# A helical minibinder against a Streptosporangiaceae phasin domain-containing protein

A tryptophan, flanked by a phenylalanine and a valine, marked one end of the largely helical site on the target, a phasin domain-containing protein from Streptosporangiaceae. The binder was a 79-residue minibinder with two helices. All structures were computed, and every binding outcome was a prediction from those models, not a measurement.

Target sequence: MGPFEQIAIDYLIDATRTLDEAASRFASAWETGECVTAEDLSRAAVAQHLRDWWQQVMNQIDVDEAVDIVTAIMESRRAAEAYLISASQLSYGELFTQAMAQARRQAARQFLDSTRHLAEALTGPTSAGRSAPATGPAGGERRA

Starting binder: SSSSYKGLTPEEREKLEKKERELKELDEEAAKDFKEYIEKFEKKLKEVEASEDSENKEEKIEILKGMIEILKGMLASVQ

Folding the sequences together gives this model.
């Protein structure tokens, strides 16, 4: 068992809990007359898209084809990078649509940041002295 | 995917399979909630759209549409 599989599943668990909590807040705010803010919508959309990136990683793992989680992460990073290039050329007319597009871009950036140290270890300097990356799904996401 | 875990020790496989079951249960429970909320908010959207004198009608419609769109994305994410 690799630590990356456990990390990815923990990210998915945290993400599902975050989405369910956000949905409950939408329902509660509407019933109490409290206004749901653009920030609330954006935060939920970021979490949803970040979950999609980690689900894509898990969906690519294939023992029979020798696709391990490291390979799946690197492929998903490549897809996220391509998405950011493509998305930078889109124009959106409505404020809500712009906010949702920005949330999707932010999620792709967060996924790249979360997996950056792996990519650097595989393609960058060979130094073993590089500091441990700031990783940890529950601590980082829940405190932000 | 249980095939991704072939070759693990029994203890490692059981731990990972337990987390996968937890995730599946959470996803199923969340999906049920999202479907219920989507239906509720779609009905409310129709009510607000039919109202002539609702204060902040256009703003309420925009917020409701946004919540519905996000909930549909959440549902797709966990299915």
């Amino acid at each position: 068992m690799g630590p990356f599989e456990q990390i990815a599943i923990d990210y998915l668990i945290d993400a599902t809990r975050t989405l369910d909590e956000a949905a409950s807040r939408f329902a509660s705010a509407w019933e109490t007359g409290e206004c749901v803010t653009a920030e609330d919508l954006s935060r939920a959309a970021v979490a949803q898209h970040l979950r999609d990136w980690w689900q894509q990683v898990m969906n690519q793992i294939d023992v029979d084809e020798a696709v391990d989680i490291v390979t799946a992460i690197m492929e998903s990073r490549r897809a996220a990078e391509a998405y950011l290039i493509s998305a930078s050329q889109l124009s959106y007319g409505e404020l809500f649509t712009q906010a949702m597009a920005q949330a999707r871009r932010q999620a792709a950036r967060q996924f790249l940041d979360s997996t950056r140290h792996l990519a650097e270890a595989l393609t960058g300097p060979t130094s073993a002295g590089r500091s441990a990356p700031a990783t940890g799904p529950a601590g980082g996401e829940r405190r932000a | 995917s249980s095939s991704s875990y072939k070759g693990l020790t029994p203890e490692e496989r059981e731990k990972l399979e337990k987390k996968e079951r937890e995730l599946k249960e959470l996803d199923e429970e969340a999906a049920k909630d999202f479907k219920e909320y989507i239906e509720k908010f779609e009905k409310k959207l129709k009510e607000v759209e039919a109202s002539e004198d609702s204060e902040n009608k256009e703003e309420k419609i925009e917020i409701l549409k946004g919540m519905i769109e996000i909930l549909k994305g959440m549902l797709a994410s966990v299915q």

Binder helix 1 ran from target M1 past I13, L19 and D20 to that tryptophan, W30. Helix 2 returned across target F26 and L41 toward R51. Each trial mutated the incumbent, the best design so far, and mutations were carried forward only when their predicted effect was positive.

## Contacts along both helices

Trial 1, S3H/L23V, had a strongly negative predicted effect. Binder L23 had packed against target L12 and I13, whereas loop residue S3 only grazed target V63. Valine may have been too short for that hydrophobic patch, but the variant could not be placed reliably, leaving its contacts unknown.

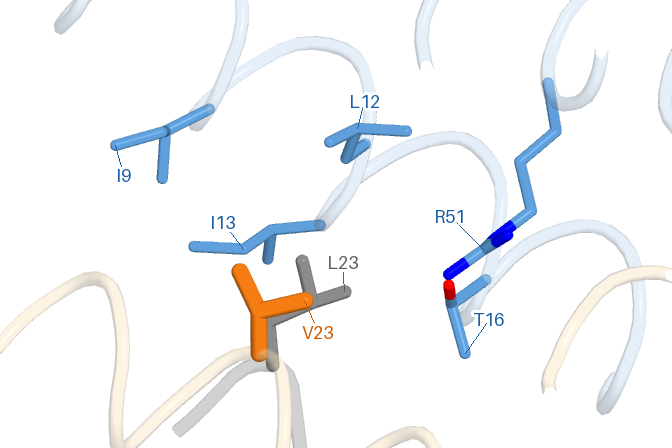
Binder L23V near target L12 and I13, with the old side chain gray, the new one orange and target residues blue. Each close-up shows one of several predicted models, with close polar atoms joined by dashes; the description keeps to bonds found in a majority of the models.

For K60F/I70R in trial 2, the predicted effect was also strongly negative. Binder K60 had rested on target W30, and binder I70 on target L41 and M100. No dependable pose emerged. Placing a charged arginine among nonpolar side chains was a plausible cause, although the phenylalanine could have contributed.

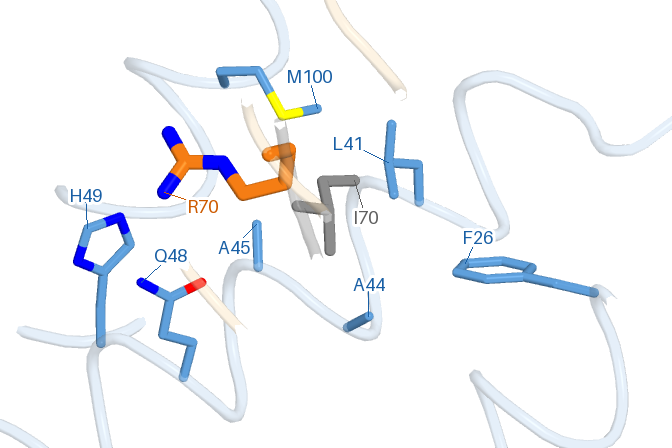
Binder I70R among target L41, A44, Q48 and M100.

Trial 3 introduced A30D/L71I, with a strongly negative predicted effect. Binder A30 had fitted against target D20, and aspartate there brought like charges together. Binder I71 kept little of leucine's contact with target A23, and helix 1 lost contacts with target T16 and R17. Repulsion and looser packing were both possible causes.

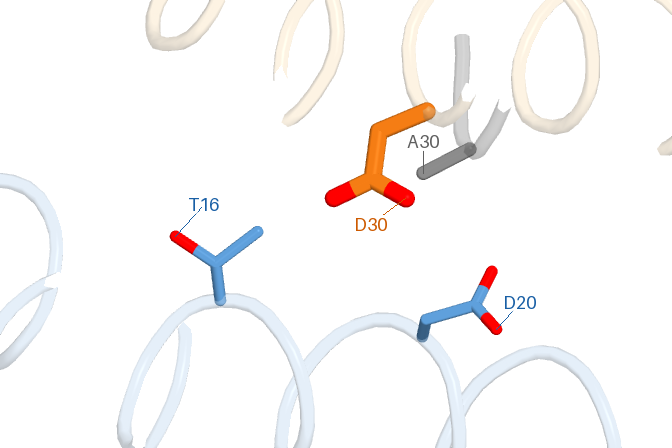
Binder A30D beside target T16 and D20.

In trial 4, K19Y/F34T gave a strongly negative prediction. Binder K19 had formed a salt bridge with target D10, and binder F34 had covered target L19, D20 and A23. The new pose was uncertain, but tyrosine lacks the charge and threonine the large nonpolar surface that those contacts used.

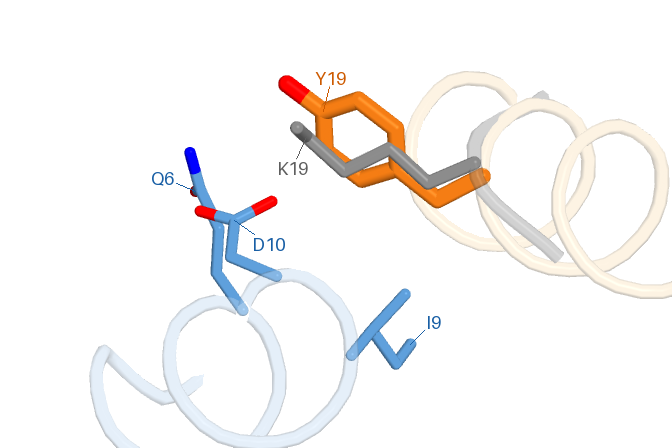
Binder K19Y, laid onto the incumbent's pose, near target Q6, I9 and D10.

## The tryptophan end and its neighbors

The predicted effect of D27N/F41R in trial 5 was negative. Binder N27 hydrogen-bonded to target R51 but lacked aspartate's salt bridge to it and hydrogen bond to target T16. Binder R41 gained a salt bridge with target E31 while giving up phenylalanine's packing on target F26 and W30. The new polar contacts apparently did not repay these losses.

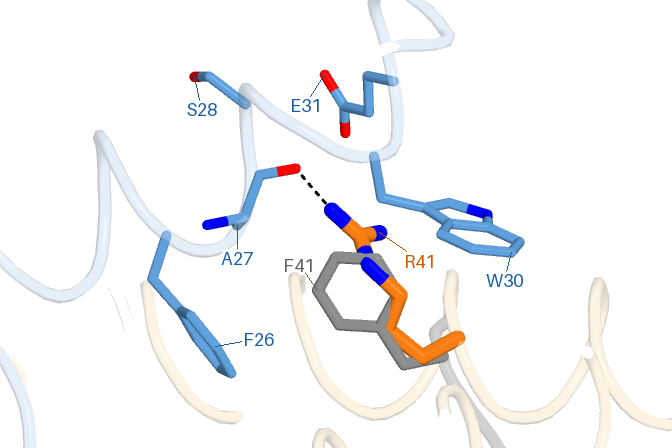
Binder F41R near target F26, A27, W30 and E31.

Trial 6, F41M/K60L, also had a negative predicted effect. Binder L60 still lay against target W30, but binder M41 reached only target F26, losing A27 and W30. Together with the preceding trial, this suggested that a broad ring suited position 41, though neither trial changed it alone.

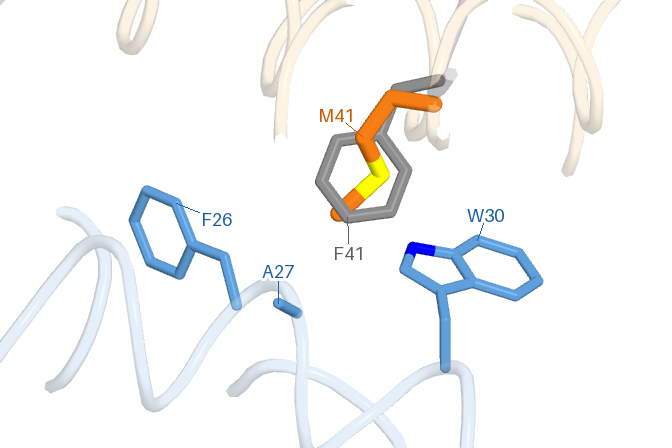
Binder F41M facing target F26, A27 and W30.

S4F/I70K in trial 7 produced a strongly negative prediction. Binder position 4 went from brushing target I61 to having no stable contact. Binder K70 hydrogen-bonded to target Q48 and touched A45 and M100, but no longer packed against target L41. As with arginine earlier, a charge seemed poorly suited to this mostly nonpolar surface.

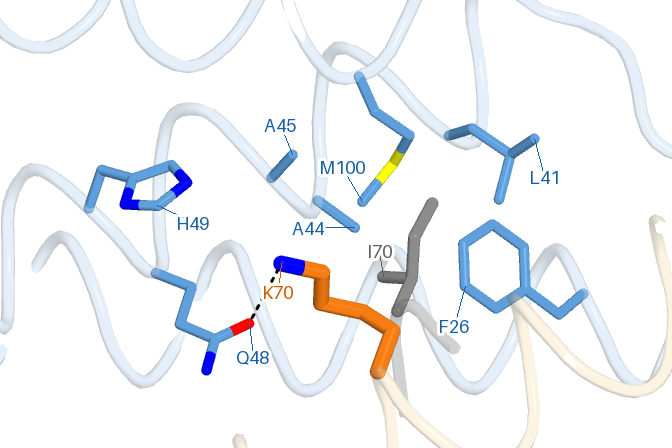
Binder I70K near target L41, A45, Q48 and M100.

Trial 8 combined E22V/K44A, and the predicted effect was positive. Binder position 22 exchanged a salt bridge with target R17 for packing against target I13. Binder A44 settled against target W30, which lysine had only skimmed, and binder Y5 and K15 gained contacts with target E5 and Q6. Added nonpolar contact at either mutated site could have helped. This variant became the incumbent.

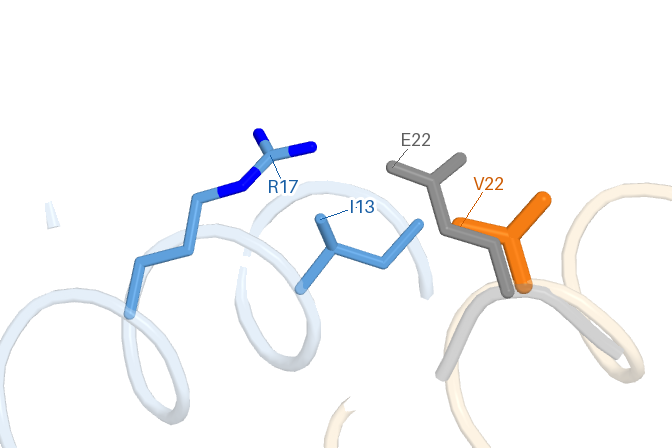
Binder E22V beside target I13 and R17.

## The central aspartate and the flanks

In trial 9, the predicted effect of D33Q/M67I was neutral. Binder Q33 removed a negative charge near target D20 but made little contact. Binder I67 retained target F26 while losing methionine's reach to W30 and V36. The two changes may have offset each other, or each may have mattered little.

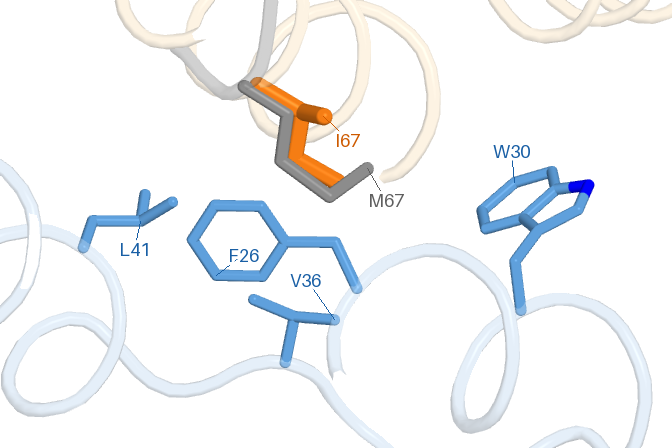
Binder M67I near target F26, W30 and V36.

Trial 10, A30D/F34Y, had a strongly negative predicted effect. Binder D30 again faced the like charge of target D20, while binder Y34 kept only the contact with target L19. The pose shifted, and contacts with target E5 were lost. A second poor result with A30D supported repulsion as a cause without excluding the tyrosine.

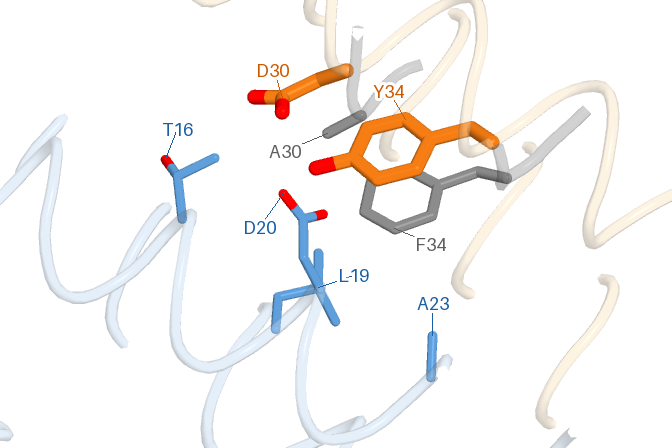
Binder A30D/F34Y near target L19, D20 and A23.

For D33Y/F34M in trial 11, the prediction was strongly negative. Binder D33 and F34 had both sat near target D20, and the variant had no trustworthy placement. Because glutamine had been tolerated at position 33, loss of the ring at 34 was a reasonable suspect, although the bulky new tyrosine could also have interfered.

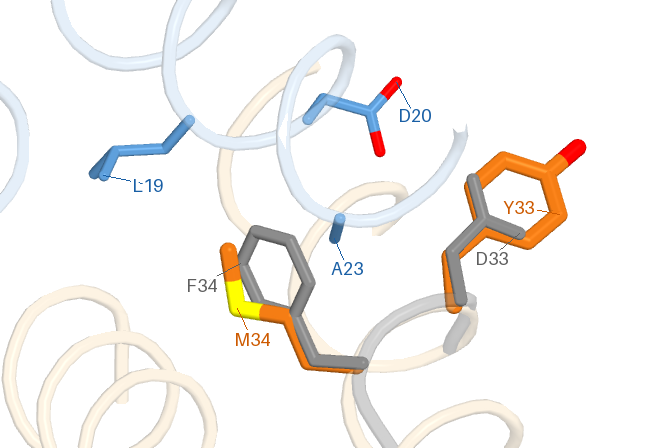
Binder D33Y/F34M with target L19, D20 and A23.

Trial 12 paired F34W/K40P, with a neutral predicted effect. Binder W34 packed against target T16 and L19 and hydrogen-bonded to D20, suggesting room for a larger ring. Binder P40 lost lysine's salt bridge with target E31. Proline also tends to disrupt helices, so it could have masked a benefit from tryptophan.

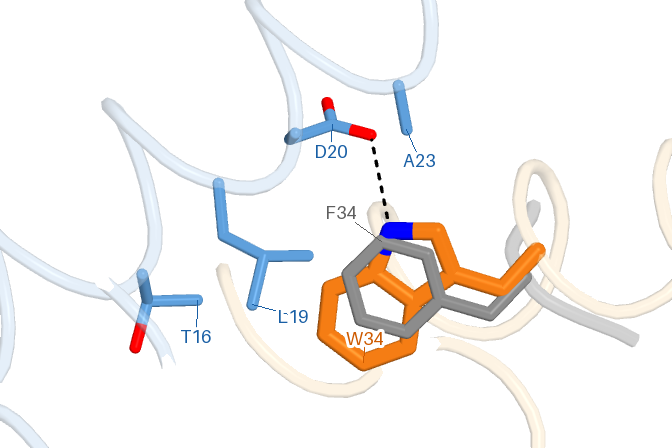
Binder F34W beside target T16, L19 and D20.

S2A/E62R in trial 13 left the prediction essentially unchanged. Binder S2 had scarcely met target D62, and binder E62 had lain near the like charge of target E94. Neither replacement made a lasting contact, so relieving that peripheral repulsion appeared to offer little.

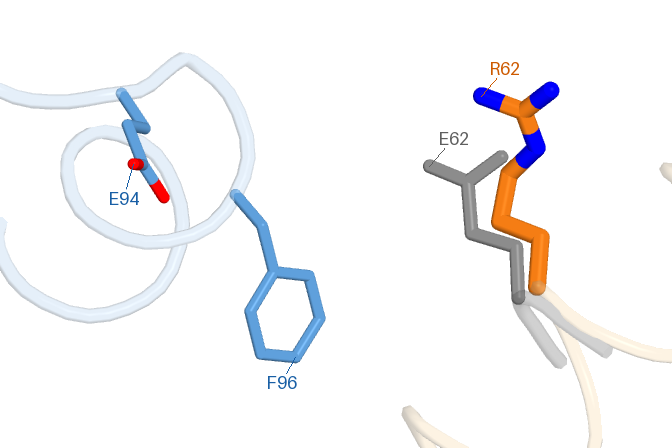
Binder E62R near target E94 and F96.

The predicted effect of K19Y/L23V in trial 14 was strongly negative. Binder Y19 spread over target M1, Q6 and I9 but lost the salt bridge to D10. Binder V23 retained target I13 and lost L12. Both mutations had appeared in earlier strongly negative pairs, so the missing charge, the shorter reach or both could have been responsible.

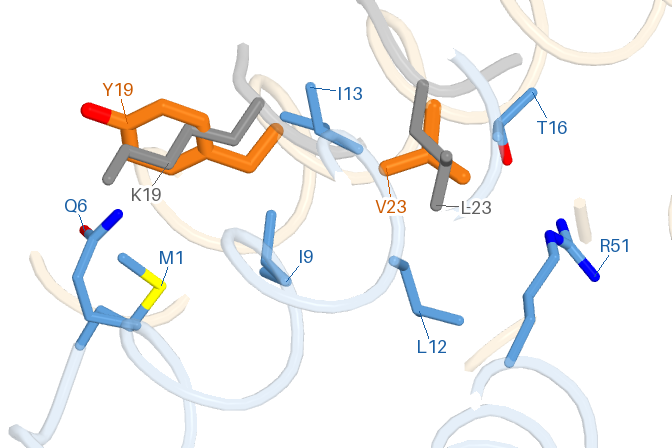
Binder K19Y/L23V along target Q6, I9, L12 and I13.

Trial 15 introduced D33K/S54P, and the predicted effect was neutral. Binder K33 replaced a like-charge pairing with a salt bridge to target D20 and added a hydrogen bond to target S24. Binder loop position 54 stayed away from the target. Binder A30 and Y37 lost their packing on the same two target residues, which may have cancelled any gain.

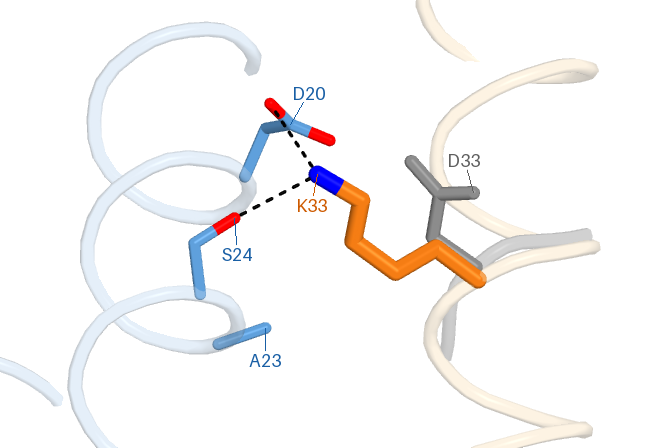
Binder D33K beside target D20 and S24.

## Helix 2 and the amino-terminal edge

In trial 16, L8I/M67E had a strongly negative predicted effect. Binder L8 had touched target M1 in the starting design, and binder M67 had nestled among target F26, W30 and V36. The variant could not be positioned with confidence. Since isoleucine had been tolerated at 67, the cost of burying a charge was a likely, though unisolated, explanation.

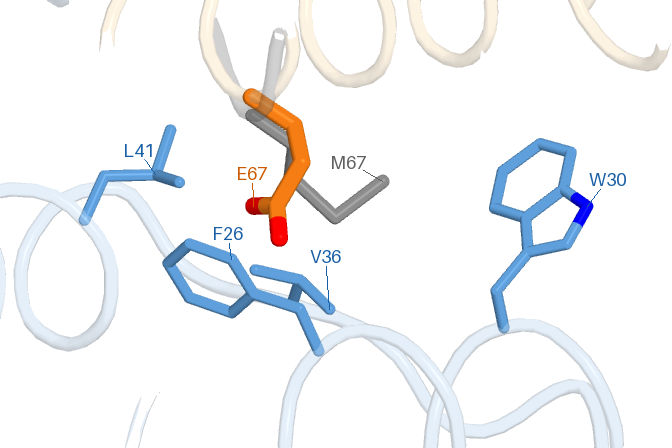
Binder M67E, laid onto the incumbent's pose, among target F26, W30 and V36.

For G73Q/M74F in trial 17, the predicted effect was positive. Binder M74 had packed against target L19 and Q48, whereas phenylalanine spanned target T16, L19 and R51. Binder Q73 only brushed target Q48 and H49. The ring may have filled the space better, and replacing glycine may have steadied the helix. Elsewhere, binder V48 gained contact with target W30 as binder F41 lost it. Both mutations entered the incumbent.

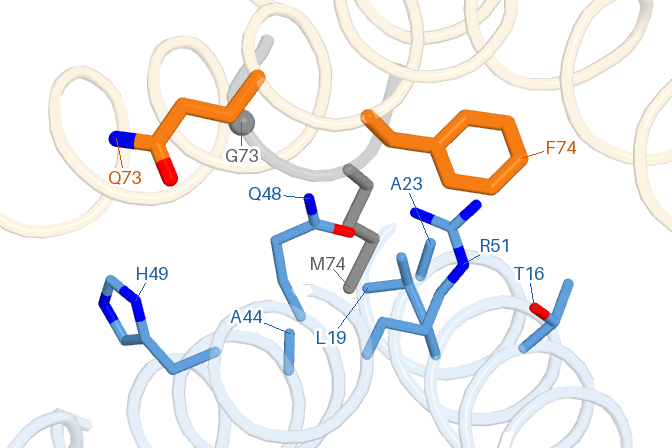
Binder G73Q/M74F near target T16, L19, Q48 and R51.

Trial 18, E12D/E69V, had a neutral predicted effect. The shorter binder D12 lost a hydrogen bond to the backbone of target M1, while binder position 69 traded a glancing contact with target F96 for one with M100. These edge contacts seemed to carry little weight.

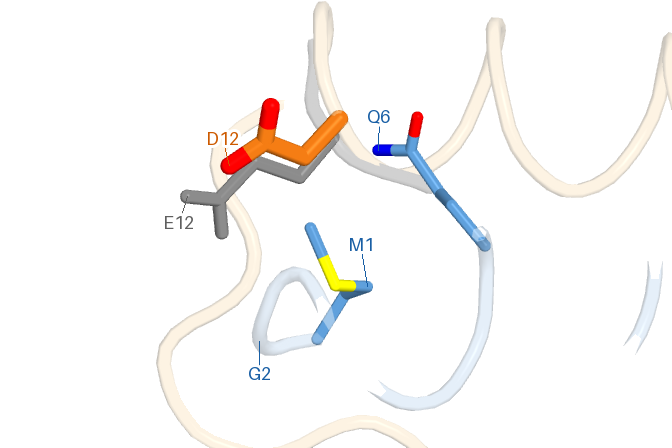
Binder E12D near target M1, G2 and Q6.

With S1D/A44K in trial 19, the predicted effect was again neutral. Binder D1 lost a faint contact with target D62, and the restored binder K44 packed against target W30 as alanine had. This hinted that E22V had mattered more in trial 8, although the lysine returned in a different background and alongside another mutation.

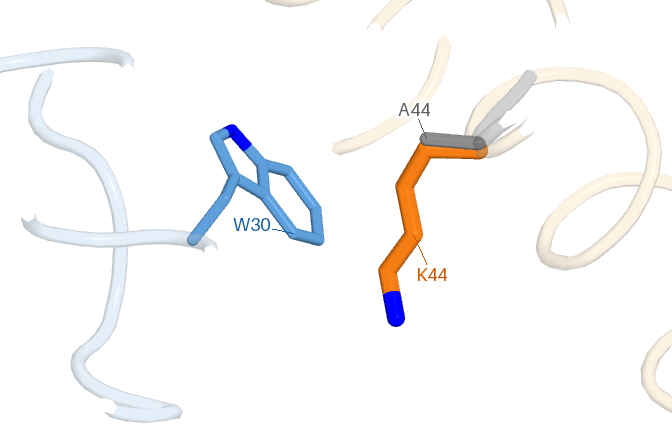
Binder A44K beside target W30.

## The interface as a whole

The best design was the incumbent from trial 17, carrying E22V/K44A/G73Q/M74F. Relative to the start, the combined predicted effect was strongly positive, and the interface was modeled with confidence.

Final binder: SSSSYKGLTPEEREKLEKKERVLKELDEEAAKDFKEYIEKFEKALKEVEASEDSENKEEKIEILKGMIEILKQFLASVQ

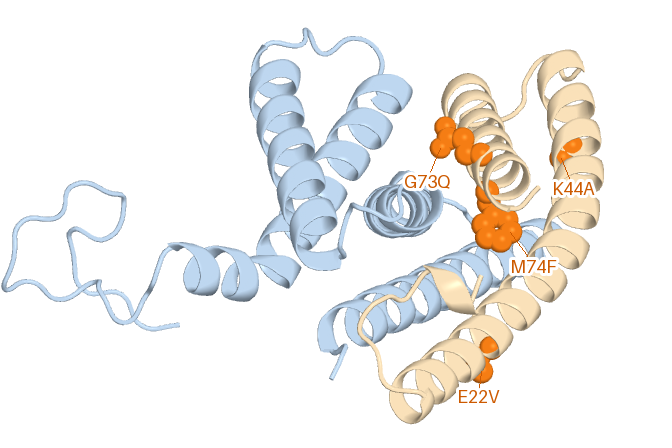
The final complex, with the target pale blue, the binder pale orange and side chains differing from the start as orange spheres.

The predictions favored a largely nonpolar face across both binder helices, although paired mutations made each positional preference an inference. On helix 1, they favored valine at 22 and leucine at 23 against the target's L12 and I13 patch, phenylalanine or tryptophan at 34 over target L19, and phenylalanine at 41 beside target F26. On helix 2, they favored hydrophobic side chains at 67 and 70, and phenylalanine at 74 together with glutamine at 73. Salt bridges from binder K19 to target D10 and from binder D27 to target R51 appeared worth keeping.

The predictions disfavored variants with a charge at binder position 41, 67 or 70, aspartate at 30 opposite target D20, valine at 23, or threonine, methionine or tyrosine at 34. Relieving like-charge pairs at binder positions 33 and 62 brought no evident predicted gain. Both improvements in predicted binding came with new nonpolar packing beside existing hydrophobic contacts.